# Side-chain swaps in a minibinder for a Cro/Cl family transcriptional regulator

The target is a Cro/Cl family transcriptional regulator: MDLKTYLAAERGRLVALSRAIDAHASDVSRWASGERPVPIPFGLPIERETGGQVTRLEMFSPLVIKRVWPELAEAKEGA

The starting minibinder has 72 residues: SPVTDDEINAALMEVNREFFRRYIGRSDDEDEMDDFFSALATGEAFETEEELEEFLDALAEAIRRLRRRRAQ

The two are predicted to dock like this:
């Protein structure tokens, strides 16, 4: 699922996620709304803290995945 | 021992900070510089494909270096 849907599914997820990944809640909210894209360094922490519900394959383009996480590009099935 | 997610994140953030330093002083506006830091981290702020490829390669290299050191 996308980050916006994840945060909206349950009250308090924005604060919990932002604390867990050491990011400002305002930044996470902007990533979720699409106002700003998710920064590449936060991809793995977000995937981990959402239990795989929000994945790097969903957050990032195929170019980014292929260069930064080539093992995920080989799987093709991350979502 | 395997490399942890937190170690990978720290290495990627350091690469982004290194690239961001190249652009310090482009603006006095803190909000504009925060936007630029985020844009660099997504790969969207680069002026040429060569700069983008350099950034993505640096991210990949940071992960590879970390994994090699842990495998020893």

Nothing here is measured in a lab; all structures and binding effects are computational predictions.

Design 1. The starting binder is the first template, meaning the best design so far. L52F replaces a helix 3 leucine that only grazes target Leu63. The model says this likely enhances binding greatly. Phe52 rests against Leu63, suggesting that the larger ring bridges a hydrophobic gap. Elsewhere, binder Asp31 gains salt bridges to target Arg30 and Arg36, and binder Asn16 meets target Pro41, though a backbone hydrogen bond to target Ile40 and binder Ile8's contact with target Leu44 are lost. The swap is kept.

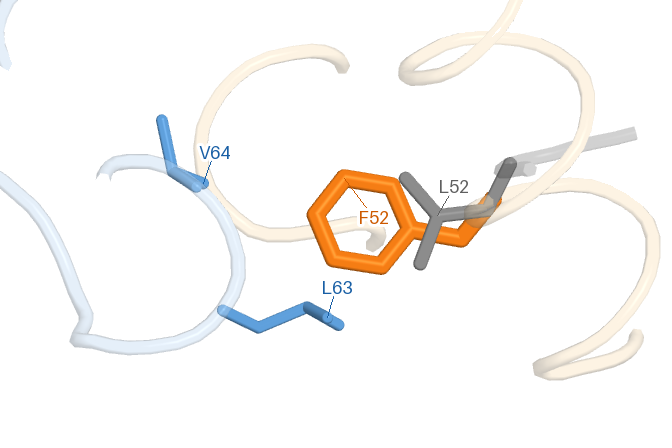
L52F beside target Leu63 and Val64, with the old side chain gray, the new one orange and target residues blue. Throughout, dashed lines are the polar contacts of just the one model drawn; only those that persist from model to model count as bonds in the text.

Design 2. N9T changes a helix 1 asparagine that lies against target Pro45. The swap is predicted to make the binder hold its target better. Thr9 touches the same proline, while binder Ile8 returns to target Leu44 and binder Arg67 pairs with target Glu71. Threonine's methyl group may suit the nonpolar proline ring better than an amide does. This becomes the template.

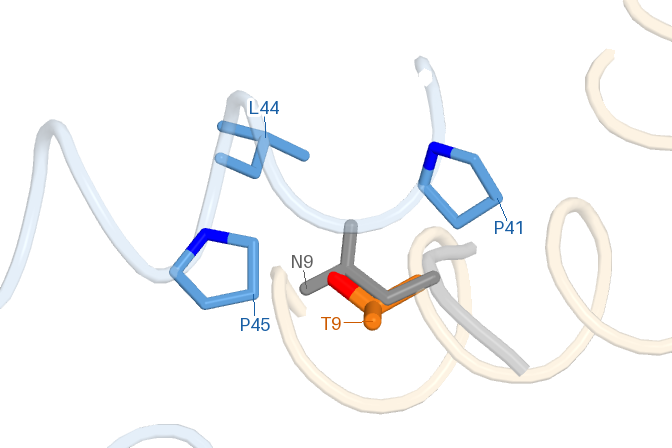
N9T with target Pro41, Leu44 and Pro45.

Design 3. D5A trims a helix 1 aspartate that touches target Leu44. Binding is expected to fall sharply relative to the template. Ala5 meets target Pro45 instead, and binder Asp35 no longer nestles against target Arg36. These small changes do not explain so large a drop. Asp5 stays.

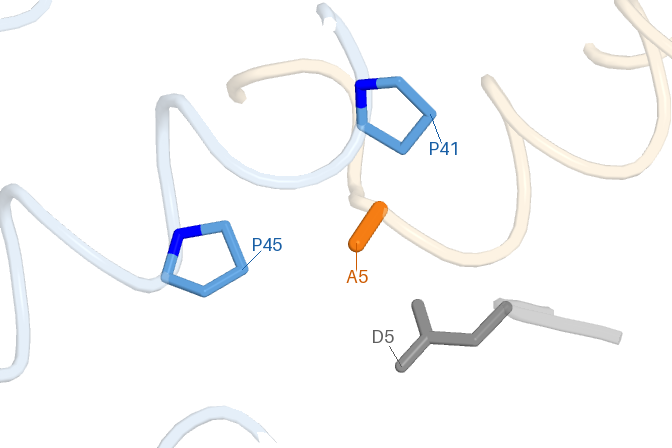
D5A with target Pro41 and Pro45, the old binder overlaid on the new pose.

Design 4. F52S puts a small polar residue where the helix 3 phenylalanine meets target Leu63. The variant is a far worse predicted binder than the template. Ser52 has no lasting target contact, and binder Asp31's salt bridges and Ser38's hydrogen bond also disappear. Taken together, serine, leucine and phenylalanine suggest that this position needs enough hydrophobic bulk to reach Leu63. Phe52 remains.

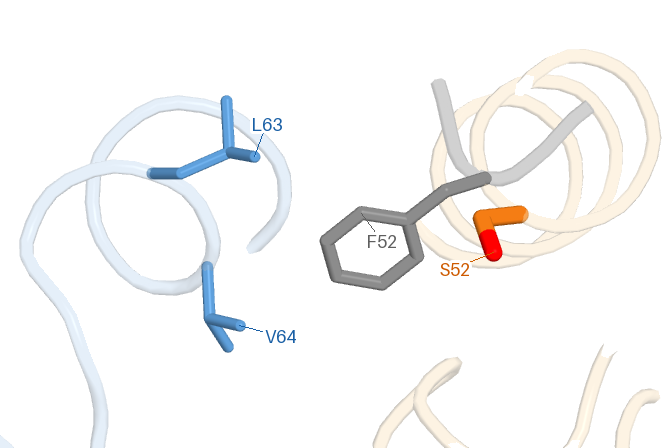
F52S with target Leu63 and Val64.

Design 5. I63N replaces a helix 3 isoleucine that brushes target Val68 and Trp69. According to the model, it likely diminishes binding. Asn63 forms hydrogen bonds to target Glu71 and the Val68 backbone, while binder Ile8 leaves target Leu44. The new bonds may not repay the cost of stripping water from an amide in nonpolar surroundings. The swap is dropped.

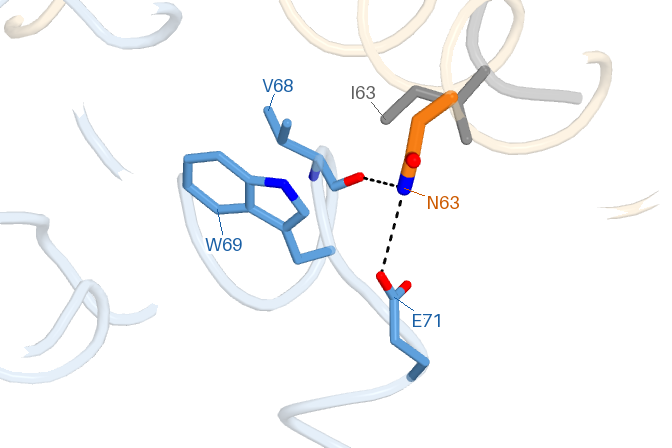
I63N with target Val68, Trp69 and Glu71.

Design 6. D31E lengthens the helix 2 acid that forms salt bridges with target Arg30 and Arg36. The binder is predicted to bind no differently. Glu31 keeps both bridges but sits near the negative charge of target Asp27. Either acid apparently reaches the flexible arginines, so the extra length adds little. The template keeps Asp31.

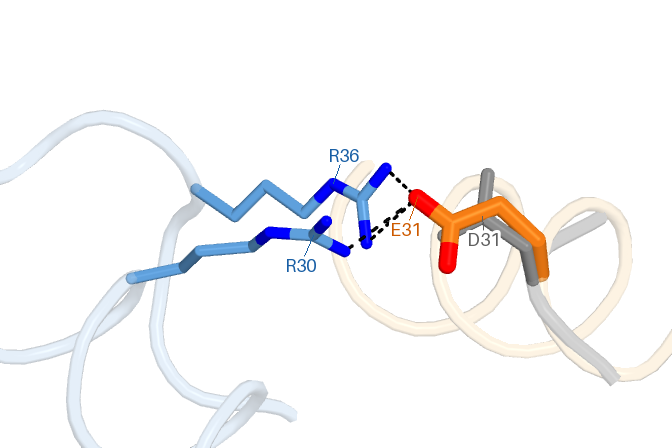
D31E with target Arg30 and Arg36.

Design 7. E53Q neutralizes a helix 3 glutamate that lies along target Arg67 and forms a salt bridge with it. Binding is expected to stay level with the template. Gln53 still lies along the arginine and now makes a hydrogen bond to it, which suggests that the charge is dispensable. The swap is not carried forward.

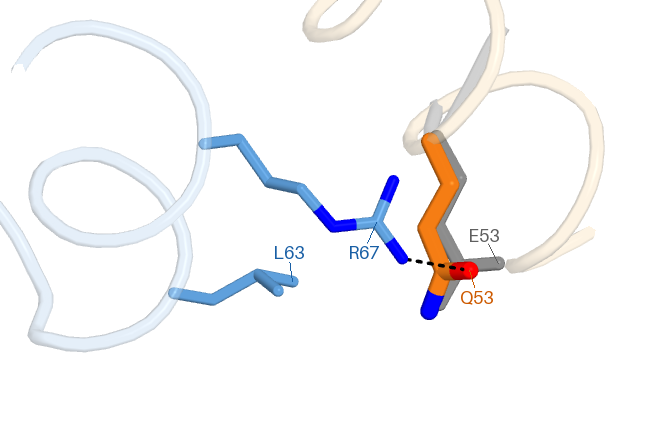
E53Q with target Leu63 and Arg67.

Design 8. D5W puts a bulky ring in place of the helix 1 aspartate beside target Leu44. This variant is modelled as a much worse binder than the template. Trp5 reaches target Pro41, Phe42 and Pro45, but the binder shifts: its Asp6, Ile8 and Thr9 lose target Arg48, Leu44 and Pro45, respectively. Since alanine also fares badly, size alone is an unlikely cause. Aspartate, often favorable near the start of a helix, may help position this one, and it stays.

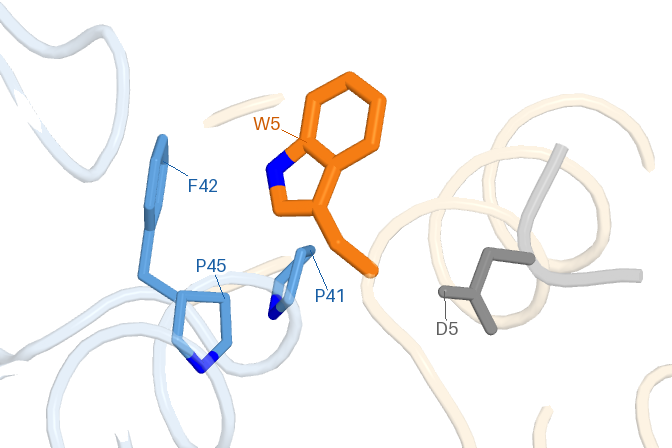
D5W with target Pro41, Phe42 and Pro45, the old binder overlaid on the new pose.

Design 9. D34M replaces a helix 2 aspartate that sits close to target Asp27. From what the model says, it likely enhances binding. Met34 fits against target Asp27 and Phe42. The swap probably both relieves repulsion between two acids and adds nonpolar contact, even though binder Asp31 now lies near that target aspartate. This becomes the template.

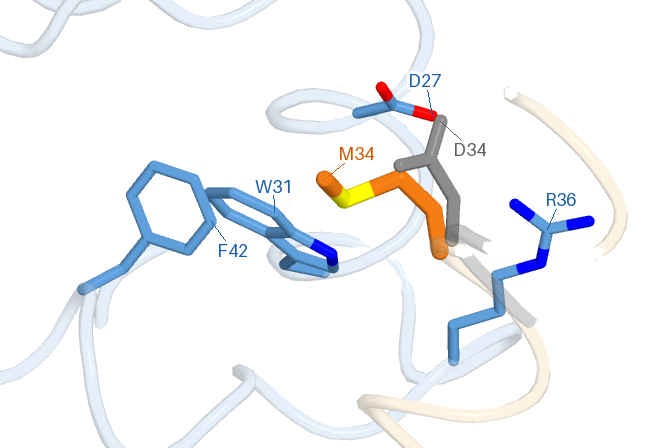
D34M with target Asp27, Trp31, Arg36 and Phe42.

Design 10. R70A shortens an arginine near the end of helix 3 that has no regular partner on the target. Predicted binding is much the same. Ala70 has no partner either, so the position seems to lie outside the interface. The template is unchanged.

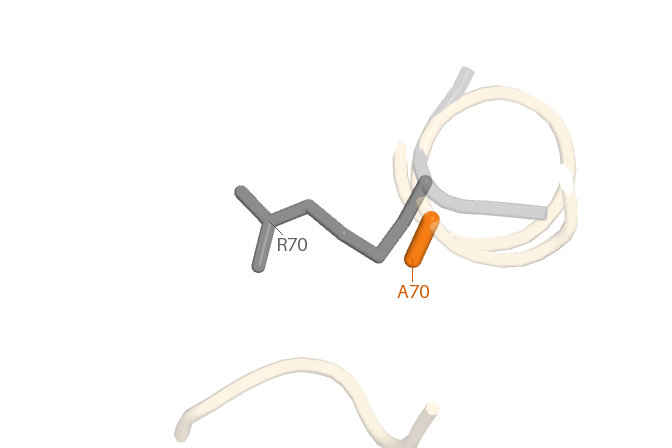
R70A, with no target residue near enough to draw.

Design 11. A60Y enlarges a helix 3 alanine that only skims target Arg67. With this variant, binding is expected to hold steady. Tyr60 reaches target Val68 and Pro70, while binder Met34 and Leu56 pick up target Trp31 and Val68, respectively. The contacts do not explain why the added packing brings no benefit. Ala60 stays.

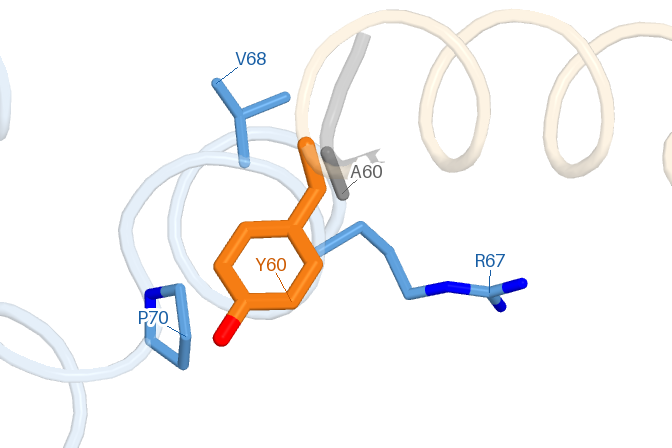
A60Y with target Arg67, Val68 and Pro70.

Design 12. S38V changes a helix 2 serine that touches target Pro37 and makes a hydrogen bond to its backbone. The variant is a worse predicted binder than the template. Val38 contacts target Arg36, Pro37 and Pro39 but has no hydroxyl for that bond, and binder Asp31 loses both salt bridges. A well-placed hydrogen bond is probably worth more here than extra nonpolar surface. Ser38 remains.

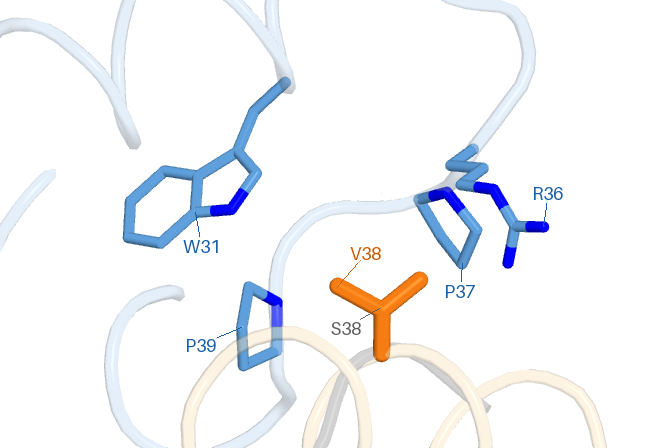
S38V with target Trp31, Arg36, Pro37 and Pro39.

Design 13. D6W replaces the helix 1 aspartate that pairs with target Arg48. The model indicates that this likely has no effect on binding. Trp6 finds no stable contact, while binder Met34 and Leu56 gain target Trp31 and Val68. Either the salt bridge contributes little or those gains offset its loss. The template keeps Asp6.

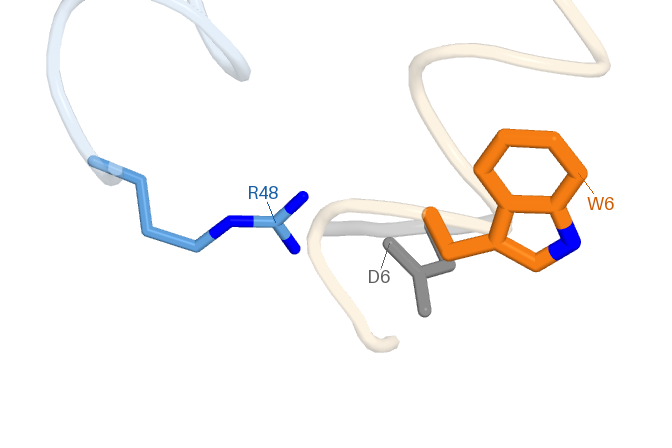
D6W with target Arg48.

Design 14. E53M puts a nonpolar chain in place of the helix 3 glutamate paired with target Arg67. In the prediction, the binder holds its target about as well as before. Met53 lies against target Leu63 and Arg67, so nonpolar contact may stand in for the salt bridge. Glu53 stays.

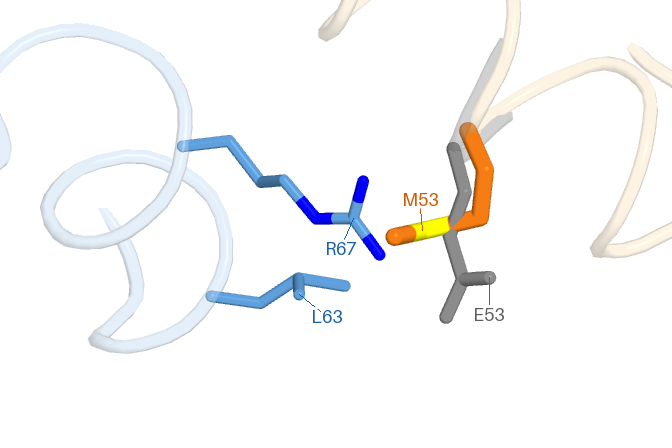
E53M with target Leu63 and Arg67.

Design 15. L12M changes a helix 1 leucine that sits against target Pro41 and Trp69. Binding is expected to match that of the template. Met12 keeps both neighbors and adds target Ile40, while binder Ile8 loses target Leu44. The two similarly sized hydrophobic residues appear interchangeable here. Leu12 is retained.

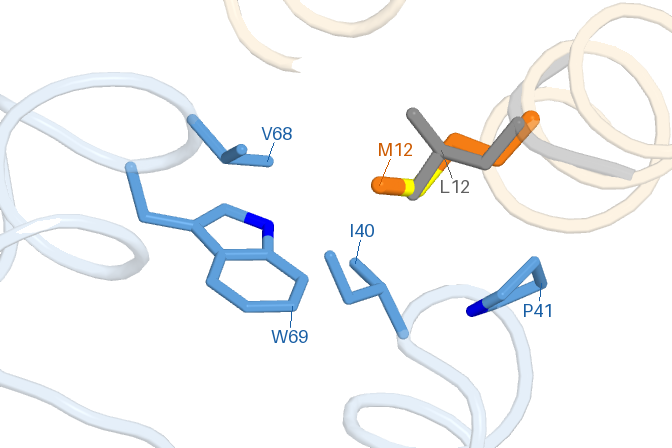
L12M with target Ile40, Pro41, Val68 and Trp69.

Design 16. D31H replaces the helix 2 aspartate that bridges target Arg30 and Arg36 while lying near target Asp27. The variant is computed to be as good a binder as the template. His31 gives up the bridges, touches target His24 and makes a hydrogen bond to that Asp27. Binder Arg67 also loses target Glu71. New contacts and reduced repulsion may balance the lost attractions. Asp31 stays.

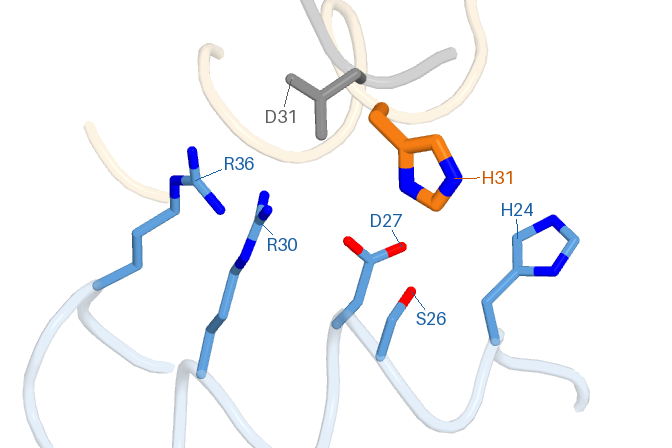
D31H with target His24, Ser26, Asp27, Arg30 and Arg36.

Design 17. N16D turns the helix 1 amide that touches target Pro41 into an acid of almost the same shape. The model says this likely diminishes binding severely. Asp16 makes no lasting contact, and the binder shifts, parting its Asp6, Ile8 and Thr9 from their target partners as its Asp5 takes over target Arg48. A charge is probably costly to bury beside the nonpolar proline. The swap is dropped.

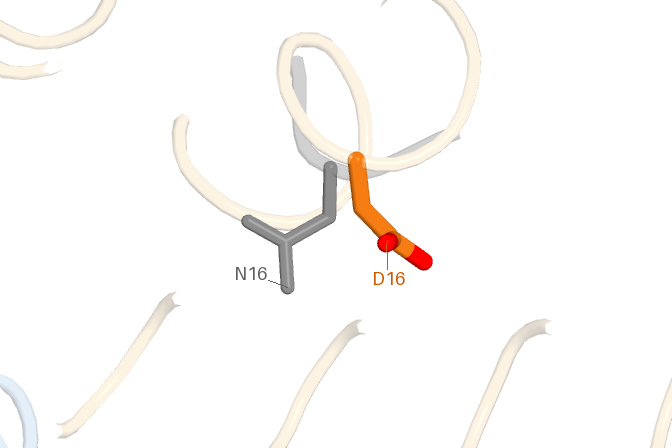
N16D, the old binder overlaid on the new pose, with no target residue near enough to draw.

Design 18. E49Y replaces a helix 3 glutamate in faint contact with target Leu63. The swap leaves predicted binding about where it was. Tyr49 makes fuller contact with that leucine, which may add little because binder Phe52 already covers it. The template keeps Glu49.

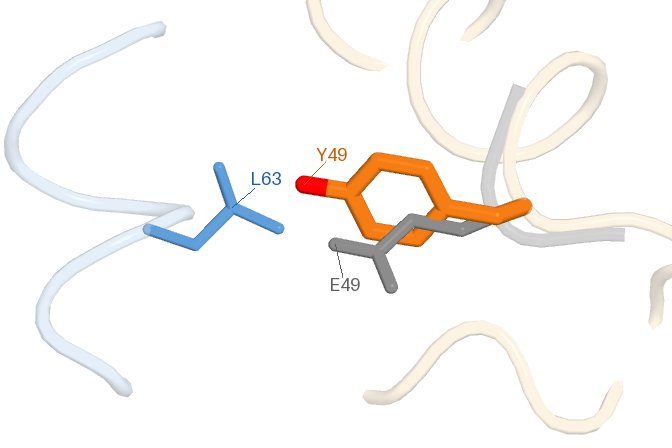
E49Y with target Leu63.

Design 19. E53Y substitutes an aromatic ring for the helix 3 glutamate that pairs with target Arg67. Binding is expected to stay level. Tyr53 touches target Leu63 and Arg67, as methionine does. All four residues seen at this position lie along the arginine, which may matter more than their charge. The swap is not kept.

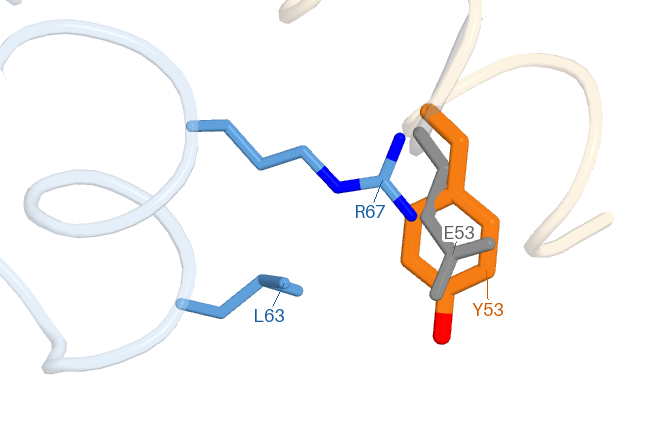
E53Y with target Leu63 and Arg67.

The best design overall carries N9T, D34M and L52F, and is predicted to bind far better than the start, with a confidently modelled interface. Its sequence is: SPVTDDEITAALMEVNREFFRRYIGRSDDEDEMMDFFSALATGEAFETEEEFEEFLDALAEAIRRLRRRRAQ

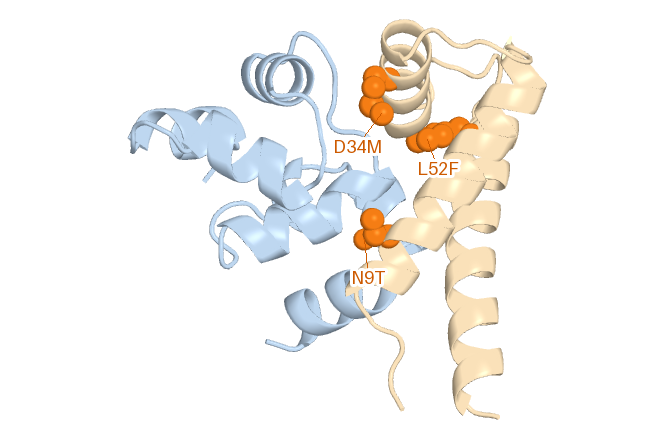
The final complex, with the target pale blue, the binder pale orange and side chains that differ from the start as orange spheres.

What does this target want from a binder? The predictions favor nonpolar cover for two regions. On target Ile40 to Pro45, binder Ile8, Leu12 and Met13 supply that cover, with threonine preferred to asparagine at position 9 and methionine to aspartate at 34, next to target Asp27. On target Leu63 to Val68, binder position 52 does best with a large hydrophobic ring. Binder Leu56 and Leu59 sit alongside it, though neither is varied here.

Among the binder's polar residues, the predictions favor keeping Asp5, a neutral Asn16 against target Pro41, and Ser38 for its hydrogen bond to the target's Pro37 backbone. The salt bridges from binder positions 6, 31 and 53 each appear replaceable, and tyrosine at 49 or 60 adds contact without predicted gain. The models argue against alanine or tryptophan at binder position 5, aspartate at 16 or 34, valine at 38, and small polar residues at 52 or 63.